# Side-chain swaps in an antibody Fv against a plasmid stabilization system family protein

The target was a plasmid stabilization system family protein: MSKNNFCLTVQAEQDIKDIWLYIAKGNPKAAEKIANLFEQAFLKLAANPDIGSKREDLTDKPVRFWLVYSYYIIYNPKTKPLQILRVISSYRDIKNNYL

The starting Fv, with its heavy chain (HC) and light chain (LC) each numbered sequentially, was: VH: EVTLKESGPALVKPTQTLTLTCTFSGFSLRSYSYSVGWIRQPPGKALEWLANINFIDVKRYNPSLKNRLTISKDTSKNQVVLTMTNMDPVDTATYYCARAKFGFFDVWGQGTMVTVSS VL: DIQMTQSPSSLSASVGDRVTITCLASEDIGIYLAWYQQKPGKAPKLLIYAASVLQSGVPSRFSGSGSGTDYTLTISSLQPEDFATYYCQQHKSLPYTFGGGTKVEIK

This is the structural model for those sequences.
């Protein structure tokens, strides 16, 4: 059986939970769609860890950013399984609060 | 269609170990979206959460019962197993397994009544 | 642990009545509150999650509101099939905890 390709930090789990429930308040079907898009992105990033952007304008930490709709997936490209660190709205000021 | 069904003994003697199996269909525990949890309800009393297990085998237990509970999964059989040691008459309850989604339980099994008595 | 306090513990009502049930959390749980309905001898059924989002297939006479620590479940026009016990549950953090229940009985 294949092992897990990615894992979520406690904070990433909370980020996804918050996003999903926020969207579900307005449109439960849209919430299911975004959850599926996140999972597909996590699998893609696990297979291709270096395709995300480093975003040195936002952080000096060794992480990469991948955009899904209006959300950045922030992950550590060097881990196995791939570690998803945060999932944050692209409308937020990431420099100030989230890394 | 999503279903879950609990199986195990209806009667357990004090000090014995209870083993319950949850067999489910209609969803995969390979997706990060779902976990399976166990909840019990003593007759005429409120619900009590026991344990959850997710897709990467992360296991969470109610701290009040932590040293008595073990949860495991067999993904190939669509089964989740709960083991509870040192049973006591106060553990008499209906035991449910349920699918969890972000902390709430959207589909429940029918439950199985477990009586603990000598 | 986050304690959930429901009130009232029971109430009597007639078909067609507006029924309101209250759930209080011992600390801020934001929108992370679910409501369940349980009929005698049956498993709980999810009605509402995220304080106010109606689960698919649940009649629109059910509604939930609140945030922070104070939450309500409202049944706008009670039907015969709504006589049951109702439970709230916080789904913010572990351990997940349930309220003590509110039994809605026929008057």
């Amino acid at each position: 059986m294949s092992k897990n390709n990615f894992c979520l930090t406690v904070q990433a789990e909370q980020d996804i939970k918050d996003i999903w429930l926020y969207i579900a308040k307005g449109n439960p079907k849209a919430a299911e769609k975004i959850a599926n898009l996140f999972e597909q992105a996590f699998l893609k990033l696990a297979a291709n860890p270096d395709i995300g952007s480093k975003r040195e304008d936002l952080t000096d930490k060794p992480v990469r950013f991948w955009l899904v709709y209006s959300y950045y997936i922030i992950y550590n490209p060097k881990t196995k399984p791939l570690q998803i660190l945060r999932v944050i709205s692209s409308y937020r000021d990431i420099k100030n609060n989230y890394l | 269609e999503v279903t879950l069904k609990e199986s195990g003994p209806a009667l357990v003697k004090p000090t014995q170990t209870l083993t319950l199996t949850c067999t489910f269909s209609g969803f995969s525990l390979r997706s990060y979206s779902y976990s399976v949890g166990w909840i019990r309800q003593p007759p005429g009393k409120a619900l009590e959460w026991l344990a959850n297990i997710n897709f990467i085998d992360v296991k969470r237990y109610n701290p009040s019962l932590k040293n008595r509970l073990t949860i495991s999964k067999d993904t190939s059989k669509n089964q989740v197993v709960l083991t509870m040691t040192n049973m006591d008459p106060v553990d008499t309850a209906t035991y449910y397994c349920a699918r969890a989604k972000f902390g709430f339980f959207d589909v429940w099994g029918q439950g199985t009544m477990v009586t603990v008595s000598s | 642990d986050i304690q959930m306090t429901q009130s009232p513990s029971s109430l009597s009502a007639s078909v067609g009545d507006r029924v309101t049930i209250t759930c209080l959390a011992s600390e801020d749980i934001g929108i992370y509150l679910a409501w369940y309905q349980q009929k005698p001898g049956k498993a709980p059924k999810l009605l509402i999650y995220a304080a106010s989002v109606l689960q698919s297939g649940v009649p629109s006479r059910f509604s939930g509101s609140g945030s922070g620590t104070d939450y309500t479940l409202t049944i706008s026009s009670l039907q015969p099939e709504d006589f049951a016990t109702y439970y709230c549950q916080q789904h913010k953090s572990l351990p997940y905890t349930f309220g003590g229940g509110t039994k809605v009985e026929i008057k």

Every structure and every effect on binding described here was predicted by computation, and none was measured.

## The light-chain surface and the edge of CDR-H1

The first candidate carried LC Y32V and was compared with the starting design, which served as the template until a swap improved on it. LC Tyr32, in CDR-L1, lay against target Lys17 and Leu21 and formed a hydrogen bond with target Asp18. The swap was predicted to be neutral and was not kept. Valine held on to Leu21 but reached neither Lys17 nor Asp18. The hydrogen bond may have been worth little overall, as often happens when water can satisfy both partners.

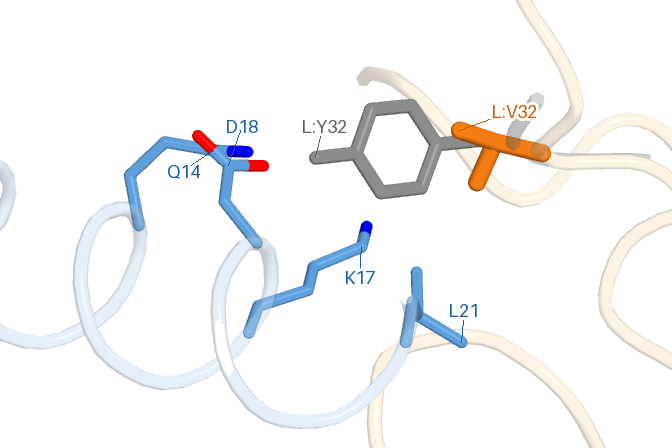
LC Y32V is shown with the old side chain in gray, the new one in orange, and target Gln14, Lys17, Asp18 and Leu21 in blue. Each close-up shows one of several predicted models, with close polar atoms joined by dashes; a bond that most other predictions lack is treated as absent in the text.

Next, LC Y49L changed a framework tyrosine that rested against target Trp20. Computed binding stayed about level, and the template was unchanged. Leucine also met Trp20, while HC Tyr32 picked up a contact with target Leu8. An aliphatic side chain apparently covered the tryptophan about as well as an aromatic ring did.

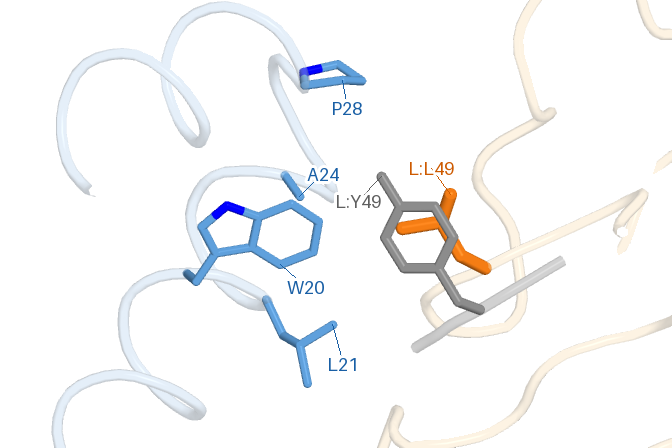
LC Y49L is shown with target Trp20, Leu21, Ala24 and Pro28.

In CDR-H1, HC R30W replaced an arginine that only grazed target Glu39. Predicted binding hardly moved, so the arginine stayed. Tryptophan made the same glancing contact. Elsewhere, HC Tyr32 gained target Leu8 and HC Ile56 lost target Asn4. The large ring probably found little surface to bury at this edge of the site.

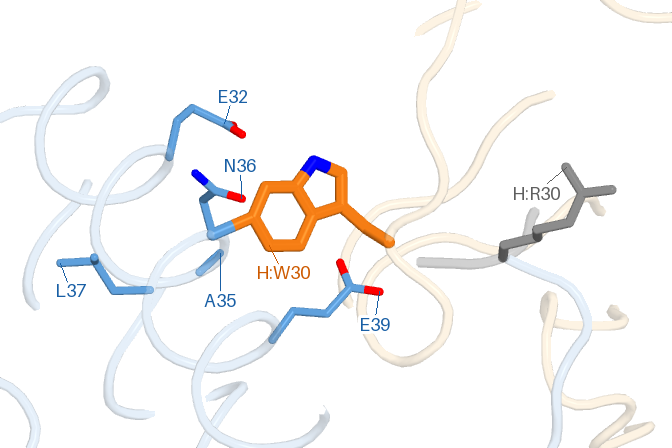
HC R30W is shown near target Ala35, Asn36 and Glu39, with the old binder laid onto the new pose.

LC V53D put an acid in place of the CDR-L2 valine that leaned on target Lys25. Computed binding went down sharply, and the swap was dropped. No reliable pose emerged, so the new contacts were unknown. An aspartate beside a lysine can look attractive, but much of a lysine side chain is hydrocarbon. The valine may have been using that nonpolar stretch, which a carboxylate would suit poorly.

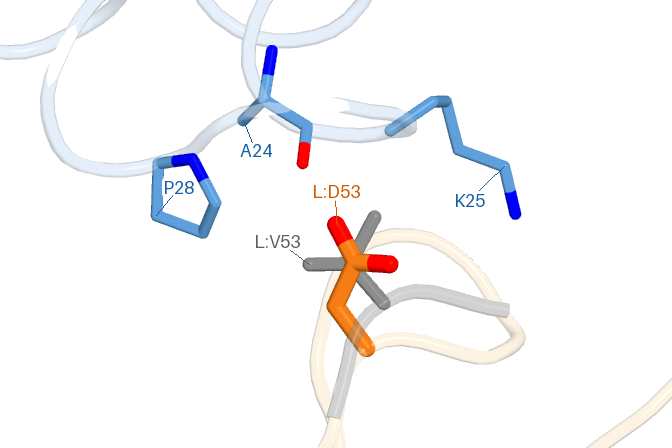
LC V53D is shown with target Ala24, Lys25 and Pro28.

With LC Y49D, the framework tyrosine on target Trp20 became an aspartate. This was predicted to be strongly deleterious and was not retained. The complex could not be modelled with confidence. Since leucine had been tolerated here, the likely requirement was nonpolar bulk against the tryptophan, which a short, charged side chain could not supply.

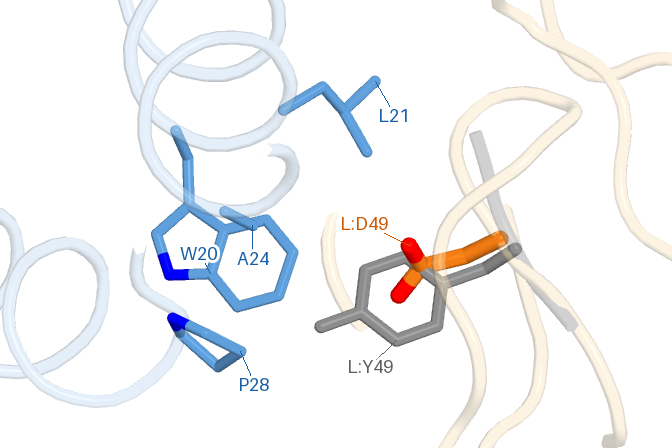
LC Y49D appears beside target Trp20, Leu21, Ala24 and Pro28.

## CDR-H1 and the helix around target Glu39

The candidate HC Y32K altered a tyrosine that nestled among target Ile16, Ala35, Glu39 and Phe42 and hydrogen-bonded to the Ala35 backbone. The swap was predicted to diminish binding greatly, and the template stood. There was no dependable pose to inspect. Lysine could in principle have paired with Glu39, but its flexible, charged chain was probably a poor substitute for a ring in these largely hydrophobic surroundings.

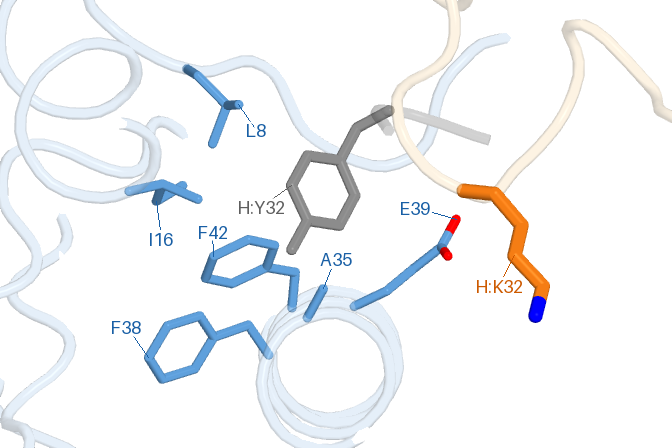
HC Y32K is shown with target Ile16, Ala35, Glu39 and Phe42, with the variant laid onto the template's pose.

HC R30Y placed another aromatic residue where arginine brushed target Glu39. The predicted effect was neutral, and the swap was left behind. Tyrosine made only marginal contact with target Lys3 and Glu39. With arginine, tryptophan and tyrosine all faring alike, this position seemed too peripheral to matter much.

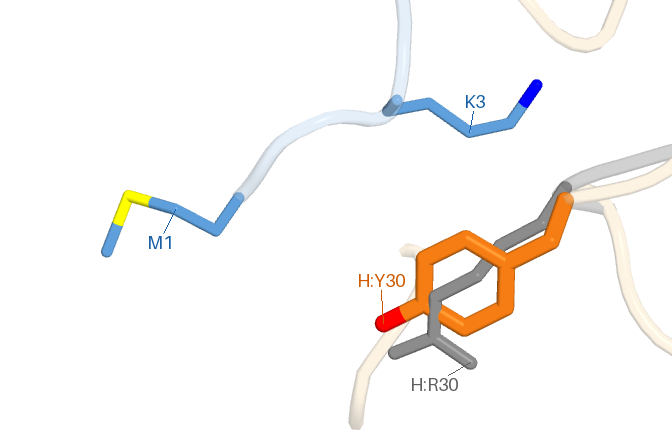
HC R30Y is shown near target Met1 and Lys3.

HC Y32D exchanged the ring lying among target Ile16, Ala35, Glu39 and Phe42 for a short acid. Computed binding fell steeply, so tyrosine remained. The model gave no trustworthy placement. Loss of the ring's packing was the simplest explanation, perhaps compounded by repulsion from Glu39.

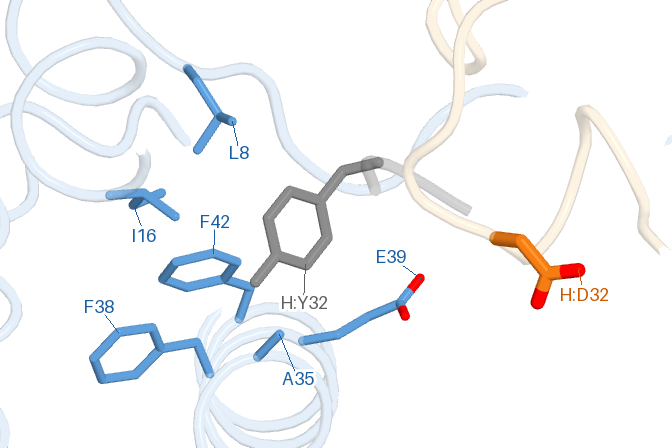
HC Y32D is shown with target Ile16, Ala35, Glu39 and Phe42, with the variant superimposed on the template's pose.

HC Y32N substituted an uncharged amide for the same tyrosine, with its packing and its hydrogen bond to the target Ala35 backbone. A large loss of binding was predicted, and the candidate was discarded. Its pose was also uncertain. Because asparagine carries no charge, the results at this position pointed to the missing size and reach of tyrosine more than to electrostatics alone.

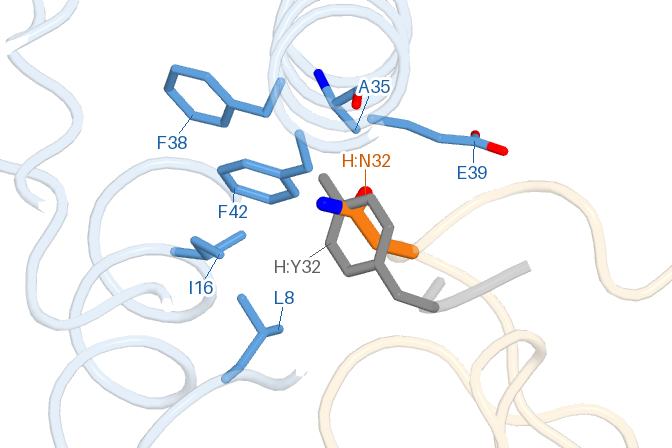
HC Y32N is shown among target Leu8, Ile16, Ala35, Phe38, Glu39 and Phe42.

## The CDR3 loops and CDR-H1

In CDR-H3, HC K101R changed a lysine that lay against target Trp20 and formed a salt bridge with target Glu32. The swap was predicted to boost binding, and this candidate became the template. Arginine made the same contacts, so the partners alone did not explain the gain. Its flat guanidinium group may have offered better geometry for pairing with the carboxylate while preserving the positive charge.

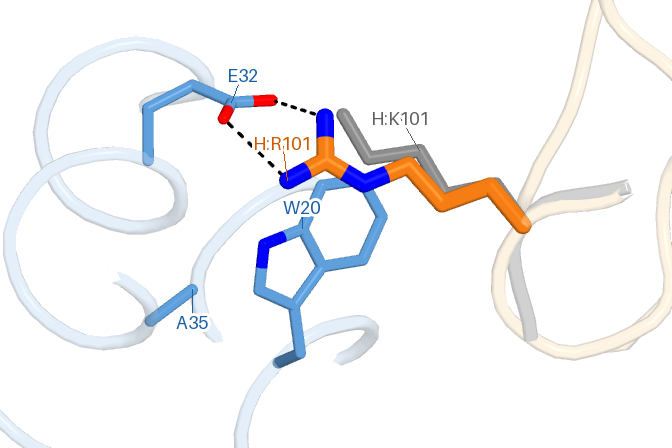
HC K101R is shown with target Trp20, Glu32 and Ala35.

On that template, LC K92T altered a CDR-L3 residue whose backbone hydrogen-bonded to target Lys17. Computed binding went down, and the lysine was retained. Threonine preserved the backbone bond, leaving no visible cause for the decline. A side chain branched close to the backbone might have changed the loop's preferred shape, although the contacts offered no evidence of that.

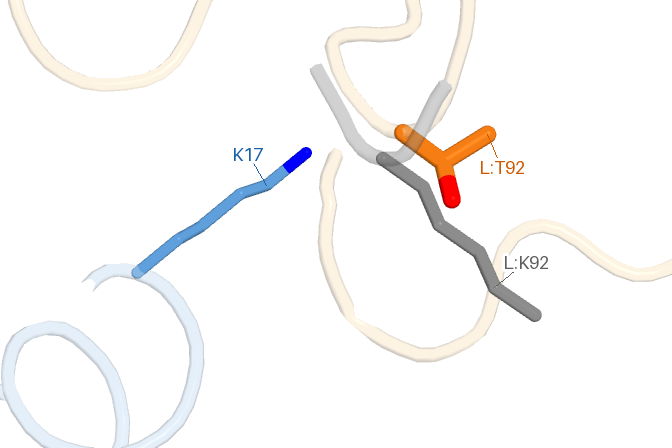
LC K92T is shown beside target Lys17.

HC Y32N was then tried in the presence of HC Arg101. In this template the tyrosine touched target Phe6 and Leu8 as well as Ile16, Ala35, Glu39 and Phe42, and still bonded to the Ala35 backbone. The swap was again predicted to be severely deleterious and was rejected. No convincing pose was found. The change in CDR-H3 evidently could not make up for emptying this pocket.

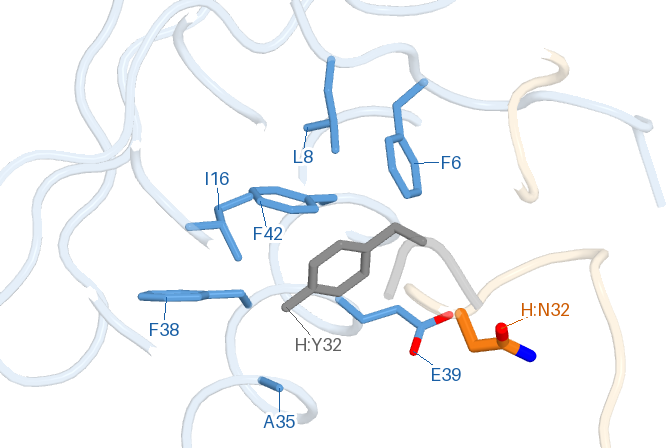
HC Y32N is shown with target Phe6, Leu8, Ile16, Ala35, Glu39 and Phe42.

LC H91Y enlarged a CDR-L3 histidine that contacted target Leu21 and hydrogen-bonded through its own backbone to target Lys17. Predicted binding was essentially unchanged, and histidine stayed in the template. Tyrosine kept both interactions and added packing against Lys17, but the backbone bond from neighboring LC Lys92 to that residue disappeared. The gain and loss may have cancelled, or both may have been minor.

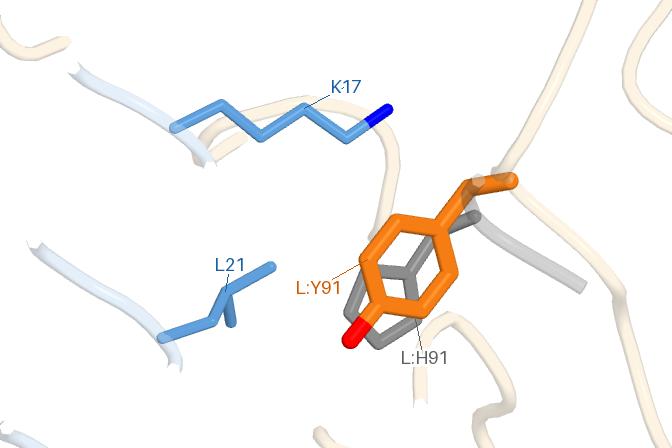
LC H91Y is shown with target Lys17 and Leu21.

## CDR-L2 and CDR-H1

LC V53D was also repeated on the HC Arg101 template, replacing the valine against target Lys25. Once more, computed binding dropped a long way and the swap was set aside. The binder could not be placed reliably. Seeing this in both backgrounds strengthened the inference that a nearby lysine did not make the position suitable for an acid.

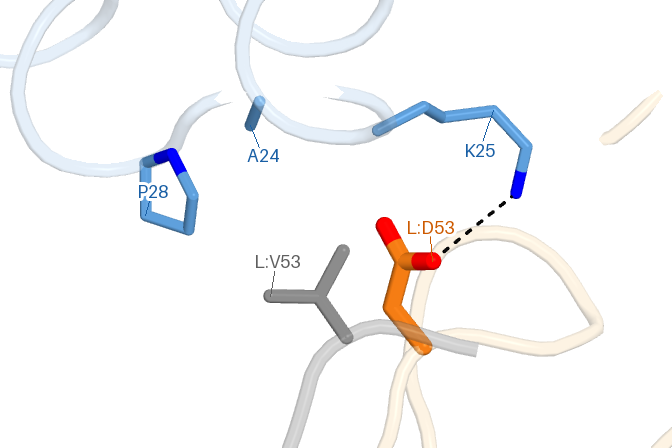
LC V53D appears next to target Ala24, Lys25 and Pro28.

LC V53Y put a large, uncharged ring at the same point of contact with target Lys25. It was predicted to diminish binding severely, so valine was kept. No credible pose was available to show why. Charge could not account for both this result and the aspartate's, and a need for a compact, nonpolar side chain fitted them better.

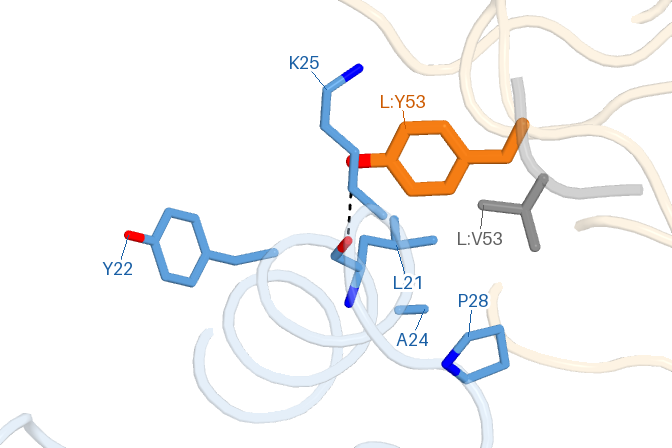
LC V53Y is shown with target Leu21, Tyr22, Ala24, Lys25 and Pro28.

Back in CDR-H1, HC Y32P replaced the tyrosine enclosed by target Phe6, Leu8, Ile16, Ala35, Glu39 and Phe42. Computed binding plunged, and the template was left alone. The pose was unresolved. Proline is nonpolar, but it probably could not fill the pocket, and it may also have distorted the loop. Like lysine, aspartate and asparagine, it lacked a broad ring tipped with a hydroxyl.

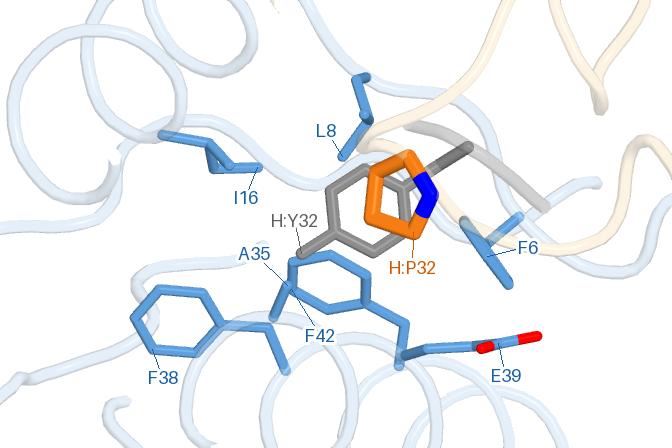
HC Y32P is shown among target Phe6, Leu8, Ile16, Ala35, Glu39 and Phe42.

LC A51V added bulk to a CDR-L2 alanine that had no consistent contact with the target. The swap was predicted to be beneficial and joined HC K101R in the template. Valine only skimmed target Lys25, and the backbone bond from LC Lys92 to target Lys17 was lost. These changes did not readily explain the improvement. One possibility was that valine helped settle CDR-L2 against Lys25.

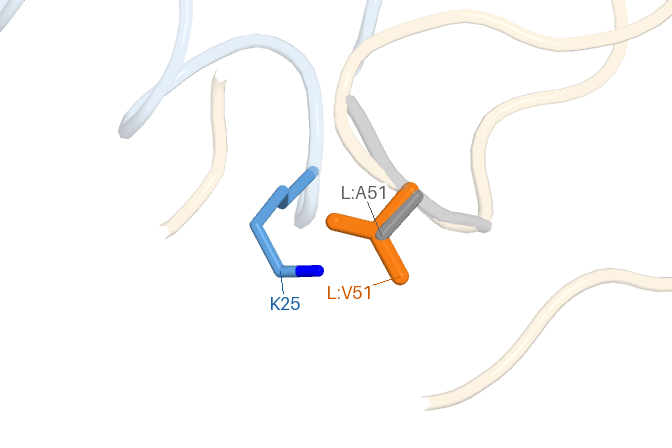
LC A51V is shown near target Lys25.

HC S33K lengthened a CDR-H1 serine that came just within reach of target Ala35 and Glu39. Computed binding went up, and the swap was kept. Lysine lay against Ala35 and hydrogen-bonded to target Asn36. In CDR-H2, HC Phe55 also gained a backbone hydrogen bond to target Asn4 and packing against target Leu8. The longer side chain probably spanned a gap that serine could not, using its hydrocarbon stem for packing and its amine for the hydrogen bond.

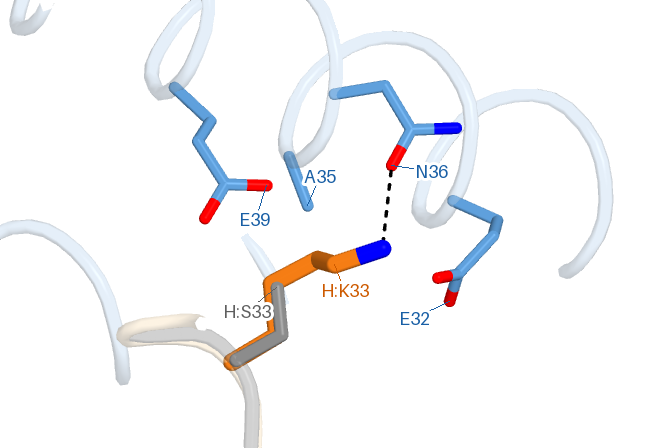
HC S33K is shown with target Glu32, Ala35, Asn36 and Glu39.

## The whole interface

The best design combined HC S33K + HC K101R + LC A51V. It had a confidently modelled interface and was predicted to bind far better than the start.

Its sequence was: VH: EVTLKESGPALVKPTQTLTLTCTFSGFSLRSYKYSVGWIRQPPGKALEWLANINFIDVKRYNPSLKNRLTISKDTSKNQVVLTMTNMDPVDTATYYCARARFGFFDVWGQGTMVTVSS VL: DIQMTQSPSSLSASVGDRVTITCLASEDIGIYLAWYQQKPGKAPKLLIYAVSVLQSGVPSRFSGSGSGTDYTLTISSLQPEDFATYYCQQHKSLPYTFGGGTKVEIK

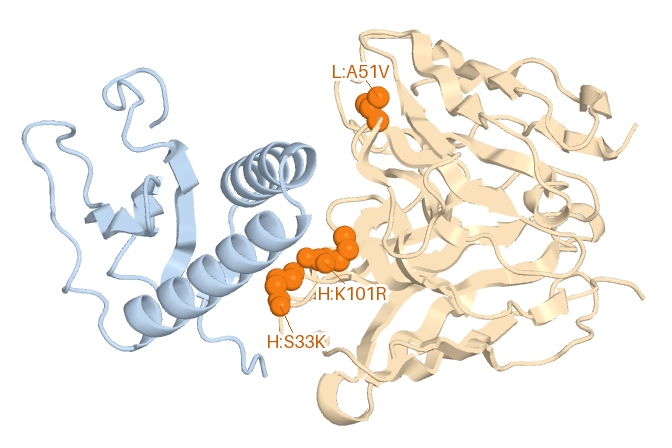
The whole final complex is shown with the target in pale blue, the binder in pale orange, and the side chains that differ from the start as orange spheres.

On the heavy chain, the predictions most clearly favored HC Tyr32, whose ring filled a largely hydrophobic pocket and which bonded to the target Ala35 backbone. Next to it, they preferred lysine to serine at HC 33, reaching target Asn36, and in CDR-H3 they preferred arginine to lysine at HC 101, opposite target Glu32. The arginine kept that salt bridge in the final model, though not its contact with target Trp20. HC Phe102 and Phe104 covered that tryptophan, HC Phe55 and Ile56 met the target's N-terminal segment, and HC Ser31 bonded to target Glu39, but these positions were never varied.

On the light chain, the predictions favored nonpolar bulk, either tyrosine or leucine, at LC 49 against target Trp20. They also favored compact valines at LC 51 and LC 53 near target Lys25, which in the final model hydrogen-bonded to LC Ser52 and the backbone of LC Ala50. HC 30, LC 32 and LC 91 tolerated the swaps tried without benefiting from them. The predictions argued against replacing HC Tyr32, placing an acid at LC 49 or LC 53, putting a large ring at LC 53, or exchanging LC Lys92 for threonine.